# Reshaping a nanobody against a dihydrodipicolinate reductase domain

A phenylalanine sat in a loop-and-strand junction at one side of this binding site, its aromatic ring near the valines, leucine and isoleucines of a helix and neighbouring strands. The target was a bacterial dihydrodipicolinate reductase N-terminal domain-containing protein, and the binder was a nanobody.

Target sequence: MKKNIVKIGLIGFGKTGKAVASVLLQNKNFSLKWVMKRSHTLENRNTAEYLGIDSDETGRIYSSETTPIAELLDSQPVDVIIDFSSGTGIYTYG

Starting nanobody: QVQLQESGGGLVQAGGSLRLSCAASGTISSLNIMGWYRQAPGKEREFVAAIGSGGGTAYADSVKGRFTISRDNAKNTVYLQMNSLKPEDTAVYYCAVLDISIRGLGALHYWGQGTQVTVSS

Predicted complex (target, then binder):
Amino acid sequence: MKKNIVKIGLIGFGKTGKAVASVLLQNKNFSLKWVMKRSHTLENRNTAEYLGIDSDETGRIYSSETTPIAELLDSQPVDVIIDFSSGTGIYTYG
Amino acid sequence: QVQLQESGGGLVQAGGSLRLSCAASGTISSLNIMGWYRQAPGKEREFVAAIGSGGGTAYADSVKGRFTISRDNAKNTVYLQMNSLKPEDTAVYYCAVLDISIRGLGALHYWGQGTQVTVSS
Repeated sequence: MKKNIVKIGLIGFGKTGKAVASVLLQNKNFSLKWVMKRSHTLENRNTAEYLGIDSDETGRIYSSETTPIAELLDSQPVDVIIDFSSGTGIYTYG
Repeated sequence: QVQLQESGGGLVQAGGSLRLSCAASGTISSLNIMGWYRQAPGKEREFVAAIGSGGGTAYADSVKGRFTISRDNAKNTVYLQMNSLKPEDTAVYYCAVLDISIRGLGALHYWGQGTQVTVSS
């Protein structure tokens, strides 16, 4: 059966980013494919596991200093990018 | 286009309660996250609570156990029940909506005008 799941990439993992990630991981209509932040803190951690969310999602946290965004977009394509690292906070990929 | 109208702010004694409401009007997708932020004078705006259209919630540590976020999907309205209020909860509270569109526009972030909450000691 085909599900209409929206694949999401998240840029920024401060308090707002963590809150949004938590809400997304609790909703089966979303798949949080990756989180990207600038620093190396939490790099490679499973996002759901770190946030304490009971989820089978395998998405991990990446550092932009280790993984260029273009490489991540190629290997793990998403429908929507949510960006909390800029003043706009919103960005579309597709 | 989404317009947000907050209500329910005011002056309350420490230990008291307030209930904030925020109605979203206009076209909003079924995939959205509604929430509350607050900003005290001289401080940066900070996250308070969020709730997804599917019911999942997240709270800032400073408000867990005291504040409860809820929503009425039929009315596109989010509520924040604030109990055991402290003077440090004094701030302008902003409603926010993150509307996740699958039609190529991505997620859009909308903000309300804010409602003042003042907690006297």

Every structure and outcome here came from a model's prediction, with nothing measured at the bench. Residues are numbered sequentially along each chain, without an antibody numbering scheme.

At the start, the nanobody's CDR1 loop lay against the target's Val23, Leu24, Asn29 and Phe30. CDR2 and the framework met the target helix at Thr16, Ala19 and Gln26, while CDR3 reached from Val6 and Phe30 across to Ile82, Ile90 and Thr92. Each trial altered the current lead, the best nanobody up to that point, and was compared with it.

## Leucine in place of Gly56

With leucine in place of Gly56 in CDR2, the nanobody was much less likely to bind, by the model. The glycine had grazed the target's Val23 and Gln26, and the variant could not be placed with confidence. There may have been too little room for a side chain against the helix. The starting design stayed.

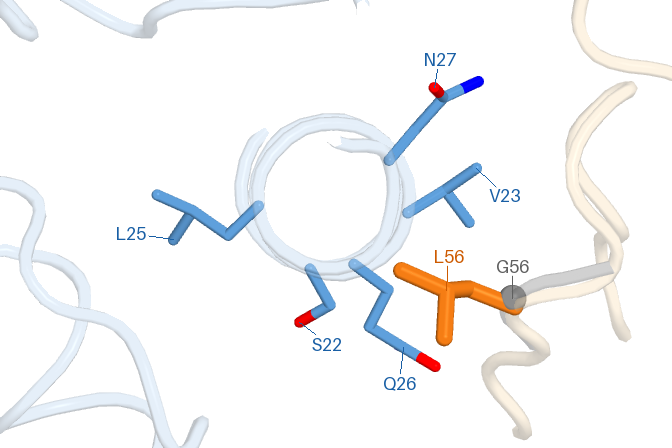
Leucine in place of Gly56, laid onto the earlier pose near the target's Val23 and Gln26, with the old side chain gray, the new one orange and target residues blue. Here and below, any dashes link polar atoms that lie close in one sampled model; the description keeps to bonds found in a majority of the models.

## Leucine in place of Ala58, aspartate in place of Ser101

Leucine in place of Ala58 in CDR2 and aspartate in place of Ser101 in CDR3 made binding far less likely in the model. The alanine had rested on the target's Ala19, and the serine had brushed its Val80. No reliable pose emerged, so crowding at the helix and charge near a greasy strand both remained possible causes. Neither replacement was kept.

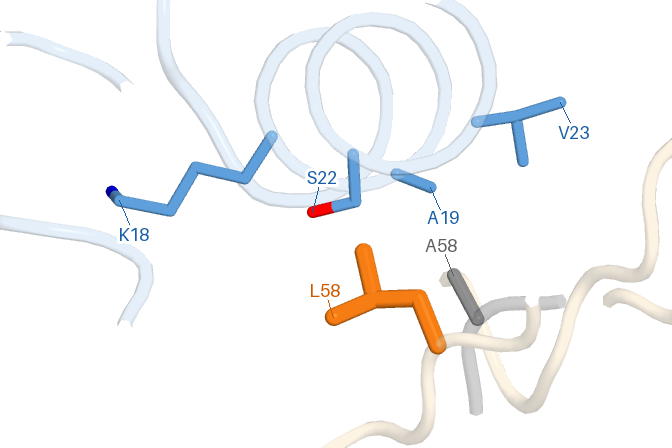
Leucine in place of Ala58, near the target's Ala19, Ser22 and Val23.

## Arginine in place of Gly56

Arginine in place of Gly56 sharply lowered the predicted chance of binding and was dropped. Glycine's light touch on the target's Val23 and Gln26 again gave way to an uncertain pose. Since a charged side chain fared like a hydrophobic one, size or the loss of glycine's backbone freedom seemed the likelier problem.

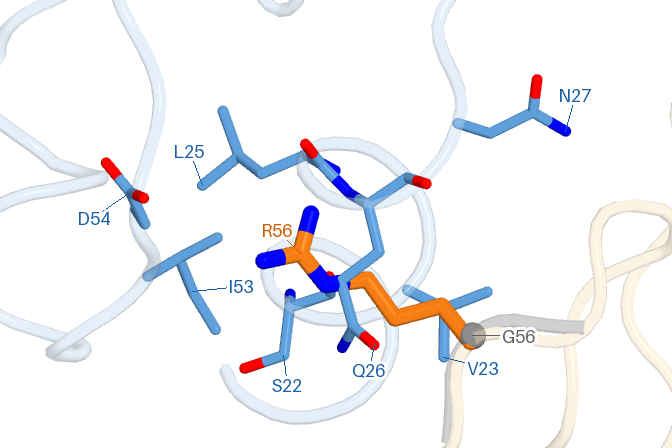
Arginine in place of Gly56, laid onto the earlier pose near the target's Ser22, Val23 and Gln26.

## Aspartate in place of Ser53, proline in place of Leu105

Aspartate in place of Ser53 in CDR2, together with proline in place of Leu105 in CDR3, gave a design more likely to bind, by the model. Where serine had only skimmed the target's Asn27, aspartate formed a hydrogen bond, a natural pairing of carboxylate and amide. Proline gave up leucine's backbone hydrogen bond to the target's Thr92 and found no stable partner. The pair became the current lead, though this trial could not divide the credit.

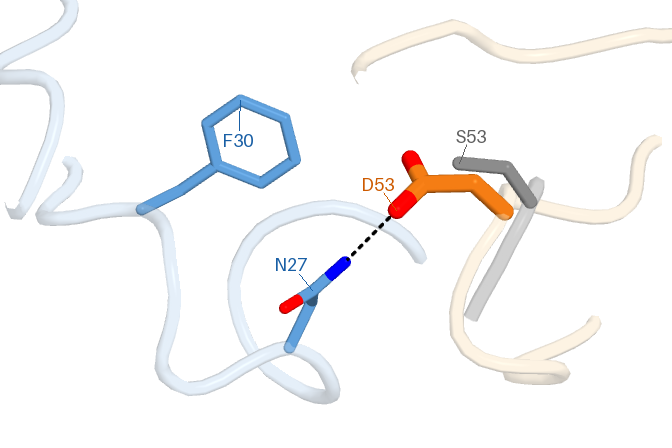
Aspartate in place of Ser53, with the target's Asn27 and Phe30.

## Proline in place of Gly56, serine in place of Thr57

The model rated a variant with proline in place of Gly56 and serine in place of Thr57 much less likely to bind. Proline settled against the target's Gln26, but threonine's backbone hydrogen bond to that residue disappeared, leaving serine in faint contact with Val23 and Gln26. A rigid ring may have distorted this CDR2 turn, although serine could have shared the blame. Both were discarded.

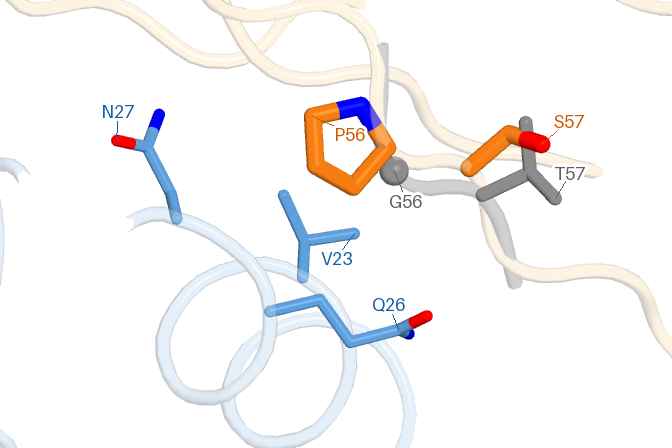
Proline in place of Gly56 and serine in place of Thr57, with the target's Val23, Gln26 and Asn27.

## Serine in place of Gly106

Serine in place of Gly106 in CDR3 raised the predicted likelihood of binding. Glycine had grazed the target's Val80, and serine added only a light touch on Ile81. More happened nearby: the binder's Pro105 formed a backbone-to-backbone hydrogen bond with the target's Ile81, and the binder's Ile100 gained packing on the target's Ile8 and Ile82. Being less flexible than glycine, serine may have settled the loop along the strand. It joined the current lead.

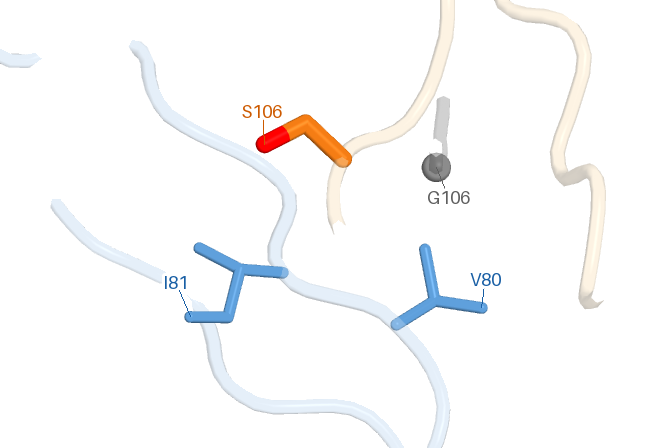
Serine in place of Gly106, beside the target's Val80 and Ile81.

## Serine in place of Asp53

Restoring serine in place of Asp53 left the nanobody less likely to bind, by the model. In the current lead, aspartate only brushed the target's Asn27 and Phe30, yet serine kept no consistent contact at all. This single reversal showed that aspartate contributed to the prediction even without its earlier hydrogen bond, so it stayed.

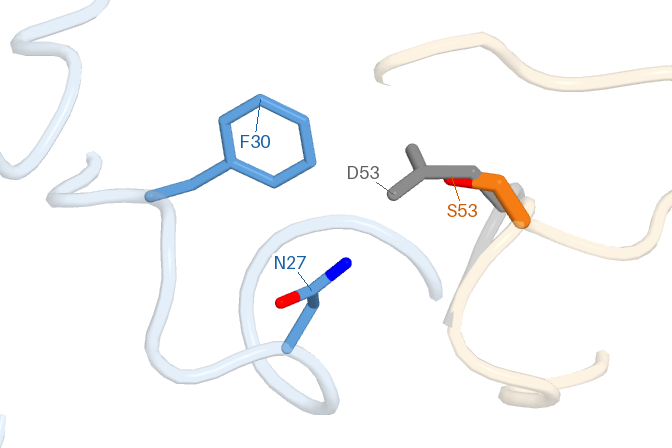
Serine in place of Asp53, near the target's Asn27 and Phe30.

## Phenylalanine in place of Ile33 and Ala107

Phenylalanine in place of both Ile33 in CDR1 and Ala107 in CDR3 made predicted binding far less likely. The isoleucine had packed against the target's Val23 and Leu24. The alanine had lain on the target's Ile82 while sharing a backbone hydrogen bond with Ile81. The variant had no trustworthy pose, perhaps because one or both rings overfilled a snug spot, and it was set aside.

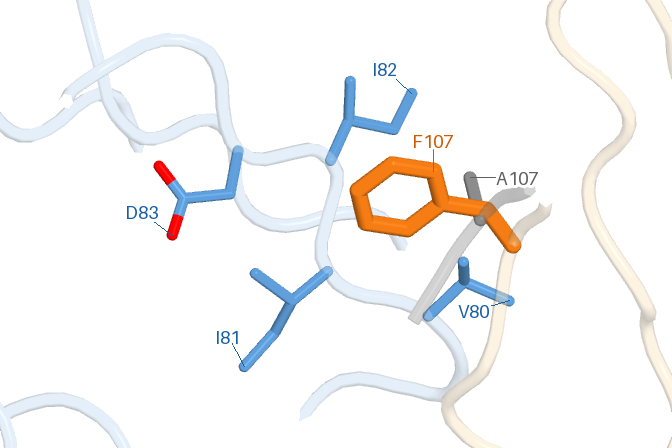
Phenylalanine in place of Ala107, laid onto the earlier pose near the target's Val80, Ile81, Ile82 and Asp83.

## Glycine in place of Ser106, histidine in place of Tyr110

With glycine in place of Ser106 and histidine in place of Tyr110, both in CDR3, the modelled chance of binding fell. Histidine lost tyrosine's slight contact with the target's Tyr93, and glycine grazed only Val80. The binder's Pro105 and Ala107 lost their backbone bonds to the target's Ile81, and its Ile100 left the target's Ile82. That fitted the idea that glycine loosened the loop, though histidine's effect was not separated. The current lead stood.

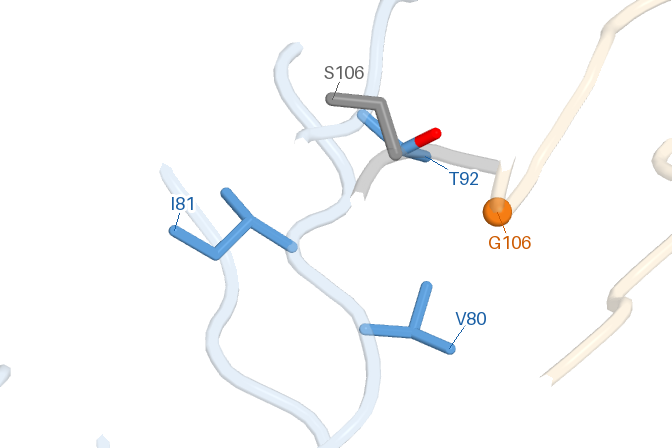
Glycine in place of Ser106, near the target's Val80, Ile81 and Thr92.

## Tryptophan in place of Ala50, valine in place of Ala58

Tryptophan in place of Ala50 and valine in place of Ala58, both in CDR2, produced a nanobody much less likely to bind, by the model. Position 50 went from skimming the target's Val23 to packing on Val20, and valine added Val23 to the existing contact with Ala19. The binder's His109 also reached the target's Gly89. These gains did not explain the decline, although the added bulk may have strained the fit. Both alanines were retained.

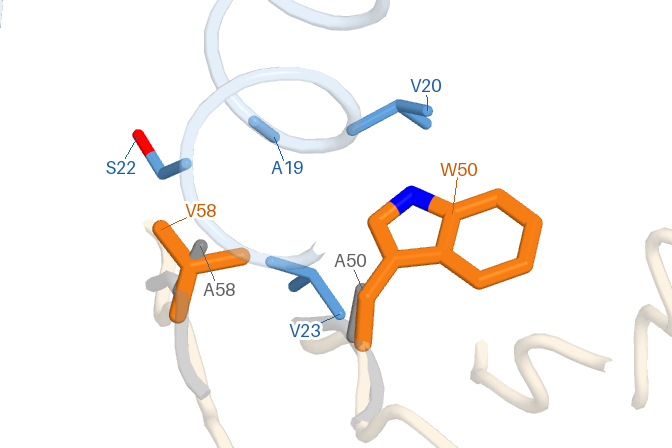
Valine in place of Ala58 and tryptophan in place of Ala50, with the target's Ala19, Val20 and Val23.

## Valine in place of Pro105, proline in place of Ser106

Binding became less likely in the model with valine in place of Pro105 and proline in place of Ser106. Position 105 lost its backbone bond to the target's Ile81, and both new residues touched the strand only lightly. The binder's Gly104 gained a backbone bond with the target's Asp79, which apparently did not compensate. Moving the proline along may have misaligned the loop, and the pair was dropped.

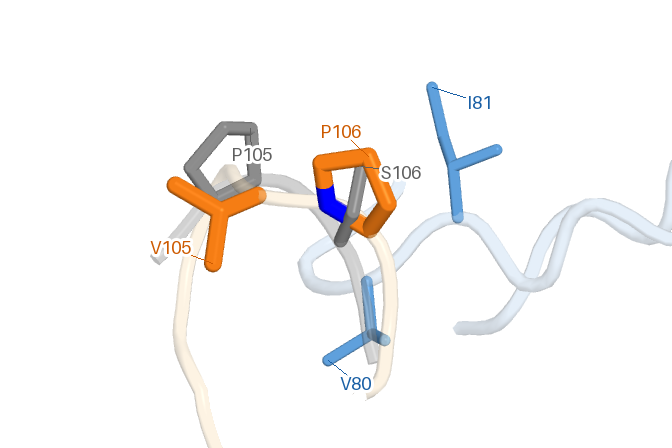
Valine in place of Pro105 and proline in place of Ser106, beside the target's Val80 and Ile81.

## Asparagine in place of His109

Asparagine in place of His109 in CDR3 was less likely to bind, by the model. Histidine had packed against the target's Phe84 and Tyr93, whereas asparagine merely brushed Ile90. The binder's Ile100 also lost the target's Ile82. A small amide probably could not match a flat ring among these aromatic neighbours, and histidine stayed.

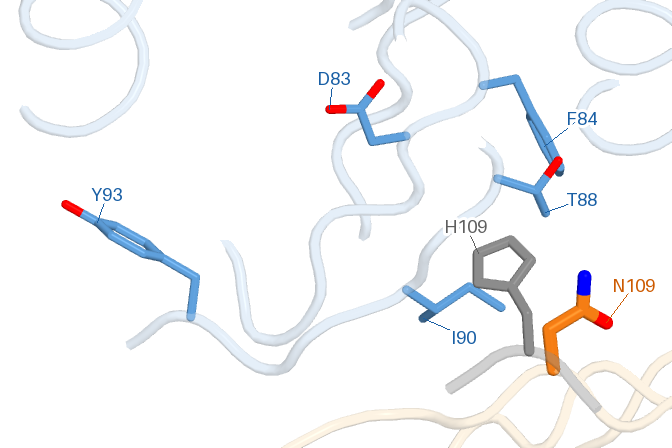
Asparagine in place of His109, near the target's Phe84, Ile90 and Tyr93.

## Proline in place of Leu31

Proline in place of Leu31 in CDR1 cut the predicted likelihood of binding steeply. It kept leucine's contact with the target's Phe30 and added Val6 and Asn29. However, the binder's Ile100, Ile102 and Pro105 lost their respective holds on the target's Val80, Val6 and Ile81. A local gain seemed to have displaced CDR3, and leucine was kept.

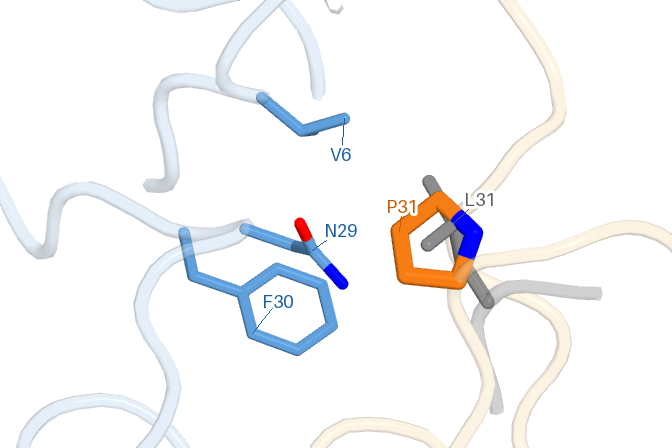
Proline in place of Leu31, with the target's Val6, Asn29 and Phe30.

## Phenylalanine in place of Ala50, leucine in place of Gly56

Phenylalanine in place of Ala50, combined with leucine in place of Gly56, was far less likely to bind in the model and went no further. Both original residues had grazed the target's Val23, and no dependable pose remained. Leucine alone had done similar damage earlier, so the trial said little about phenylalanine.

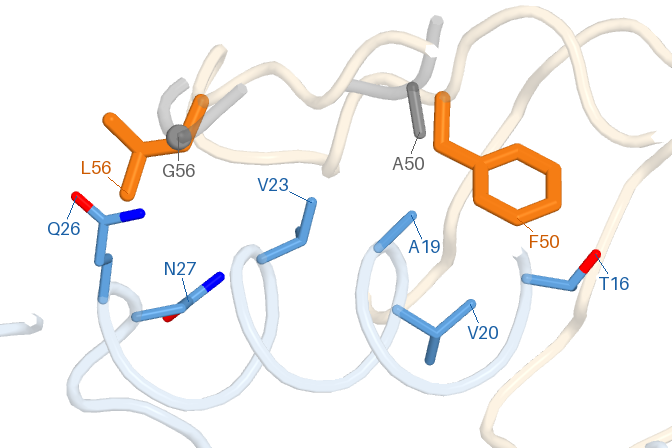
Leucine in place of Gly56 and phenylalanine in place of Ala50, near the target's Ala19, Val20, Val23 and Gln26.

## Methionine in place of Ile100

Methionine in place of Ile100 in CDR3 reduced the modelled chance of binding. Isoleucine had fitted among the target's Ile8, Phe30, Val80 and Ile82. Methionine held Phe30 and Ile82 and reached Leu24, but let go of the other two. This hydrophobic hollow seemed to prefer a compact, branched side chain to a long, flexible one, and isoleucine remained.

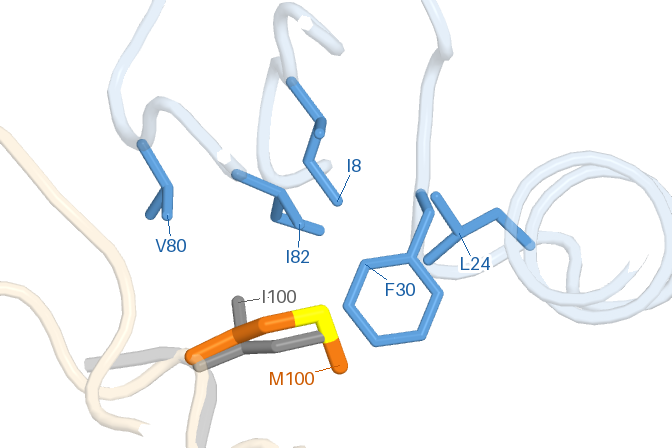
Methionine in place of Ile100, among the target's Ile8, Leu24, Phe30, Val80 and Ile82.

## Leucine in place of Ile28 and Ser106

Leucine in place of both Ile28 in CDR1 and Ser106 in CDR3 made the nanobody more likely to bind, by the model. Position 28 had no lasting target contact before or after. At 106, serine's light touch became hydrophobic packing on the target's Ile81, although the binder's Ile100 lost the target's Ile8. The new packing was a plausible cause, but neither replacement was tested alone. Both entered the current lead.

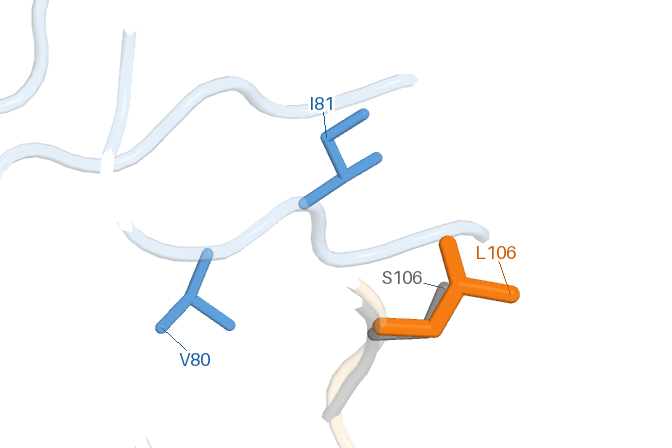
Leucine in place of Ser106, beside the target's Val80 and Ile81.

## Arginine in place of Gly104

With arginine in place of Gly104 in CDR3, predicted binding became more likely. Like glycine, it only skimmed the target's Asp79 and Val80, while the binder's Ile102 gained contact with Asp79. Attraction to the acidic aspartate or a steadier loop might have helped, but no salt bridge appeared, and the contacts left the reason open. The replacement was carried forward.

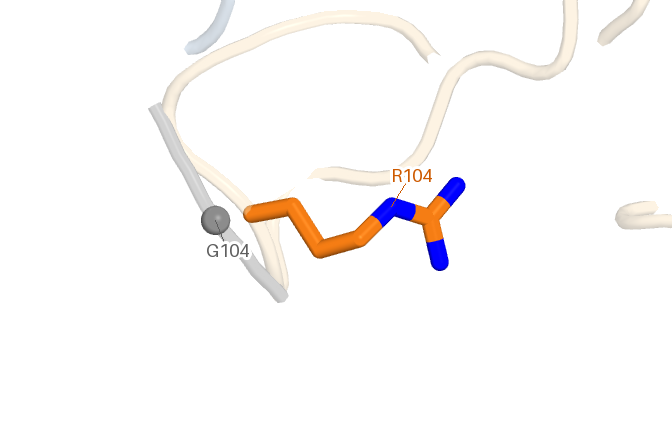
Arginine in place of Gly104, with no target residue close enough to be drawn.

## What the predictions favored at this site

That last variant was the best overall. It carried Leu28, Asp53, Arg104, Pro105 and Leu106, had a confidently modelled interface, and was far more likely to bind than the starting design, by the model.

Final nanobody: QVQLQESGGGLVQAGGSLRLSCAASGTLSSLNIMGWYRQAPGKEREFVAAIGDGGGTAYADSVKGRFTISRDNAKNTVYLQMNSLKPEDTAVYYCAVLDISIRRPLALHYWGQGTQVTVSS

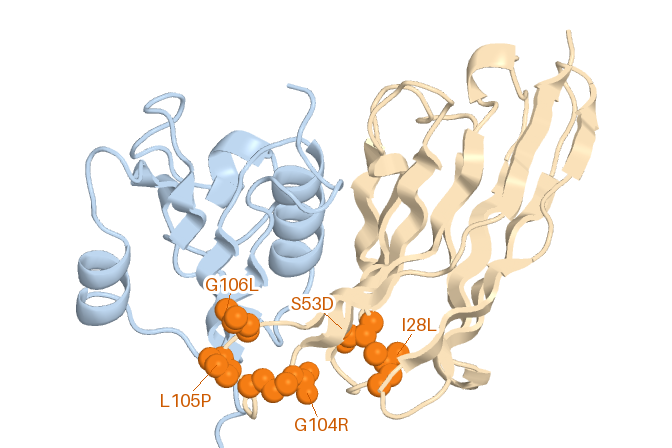
The whole final complex, with the target pale blue, the binder pale orange and the side chains that differ from the start as orange spheres.

The predictions favored a CDR3 lying along the target's Val80 to Ile82 strand, with the binder's Pro105 and Ala107 hydrogen-bonded to the backbone of Ile81 and its Leu106 against that residue's side chain. Branched hydrophobic residues at binder positions 31, 33, 98, 100 and 102 covered the target's Val6, Val23, Leu24, Phe30, Val80 and Ile82. A ring suited binder position 109, where histidine finally packed on the target's Phe84 and bonded to the backbone of Asp83. At the margins, the model preferred aspartate to serine at 53 and arginine to glycine at 104.

Along the target helix, the favored designs kept the binder's Ala50, Gly56 and Ala58 small, its Thr57 bonded to the target's Gln26, and its framework Tyr37 and Phe47 on the target's Thr16 and Ala19. The predictions argued against replacing Gly56, putting proline at 31 or returning to glycine at 106. Bulkier residues at 33, 50, 58 and 107 also fared badly, though only ever in paired replacements. Extra contacts alone did not make predicted binding more likely, particularly when they came at the cost of a backbone hydrogen bond.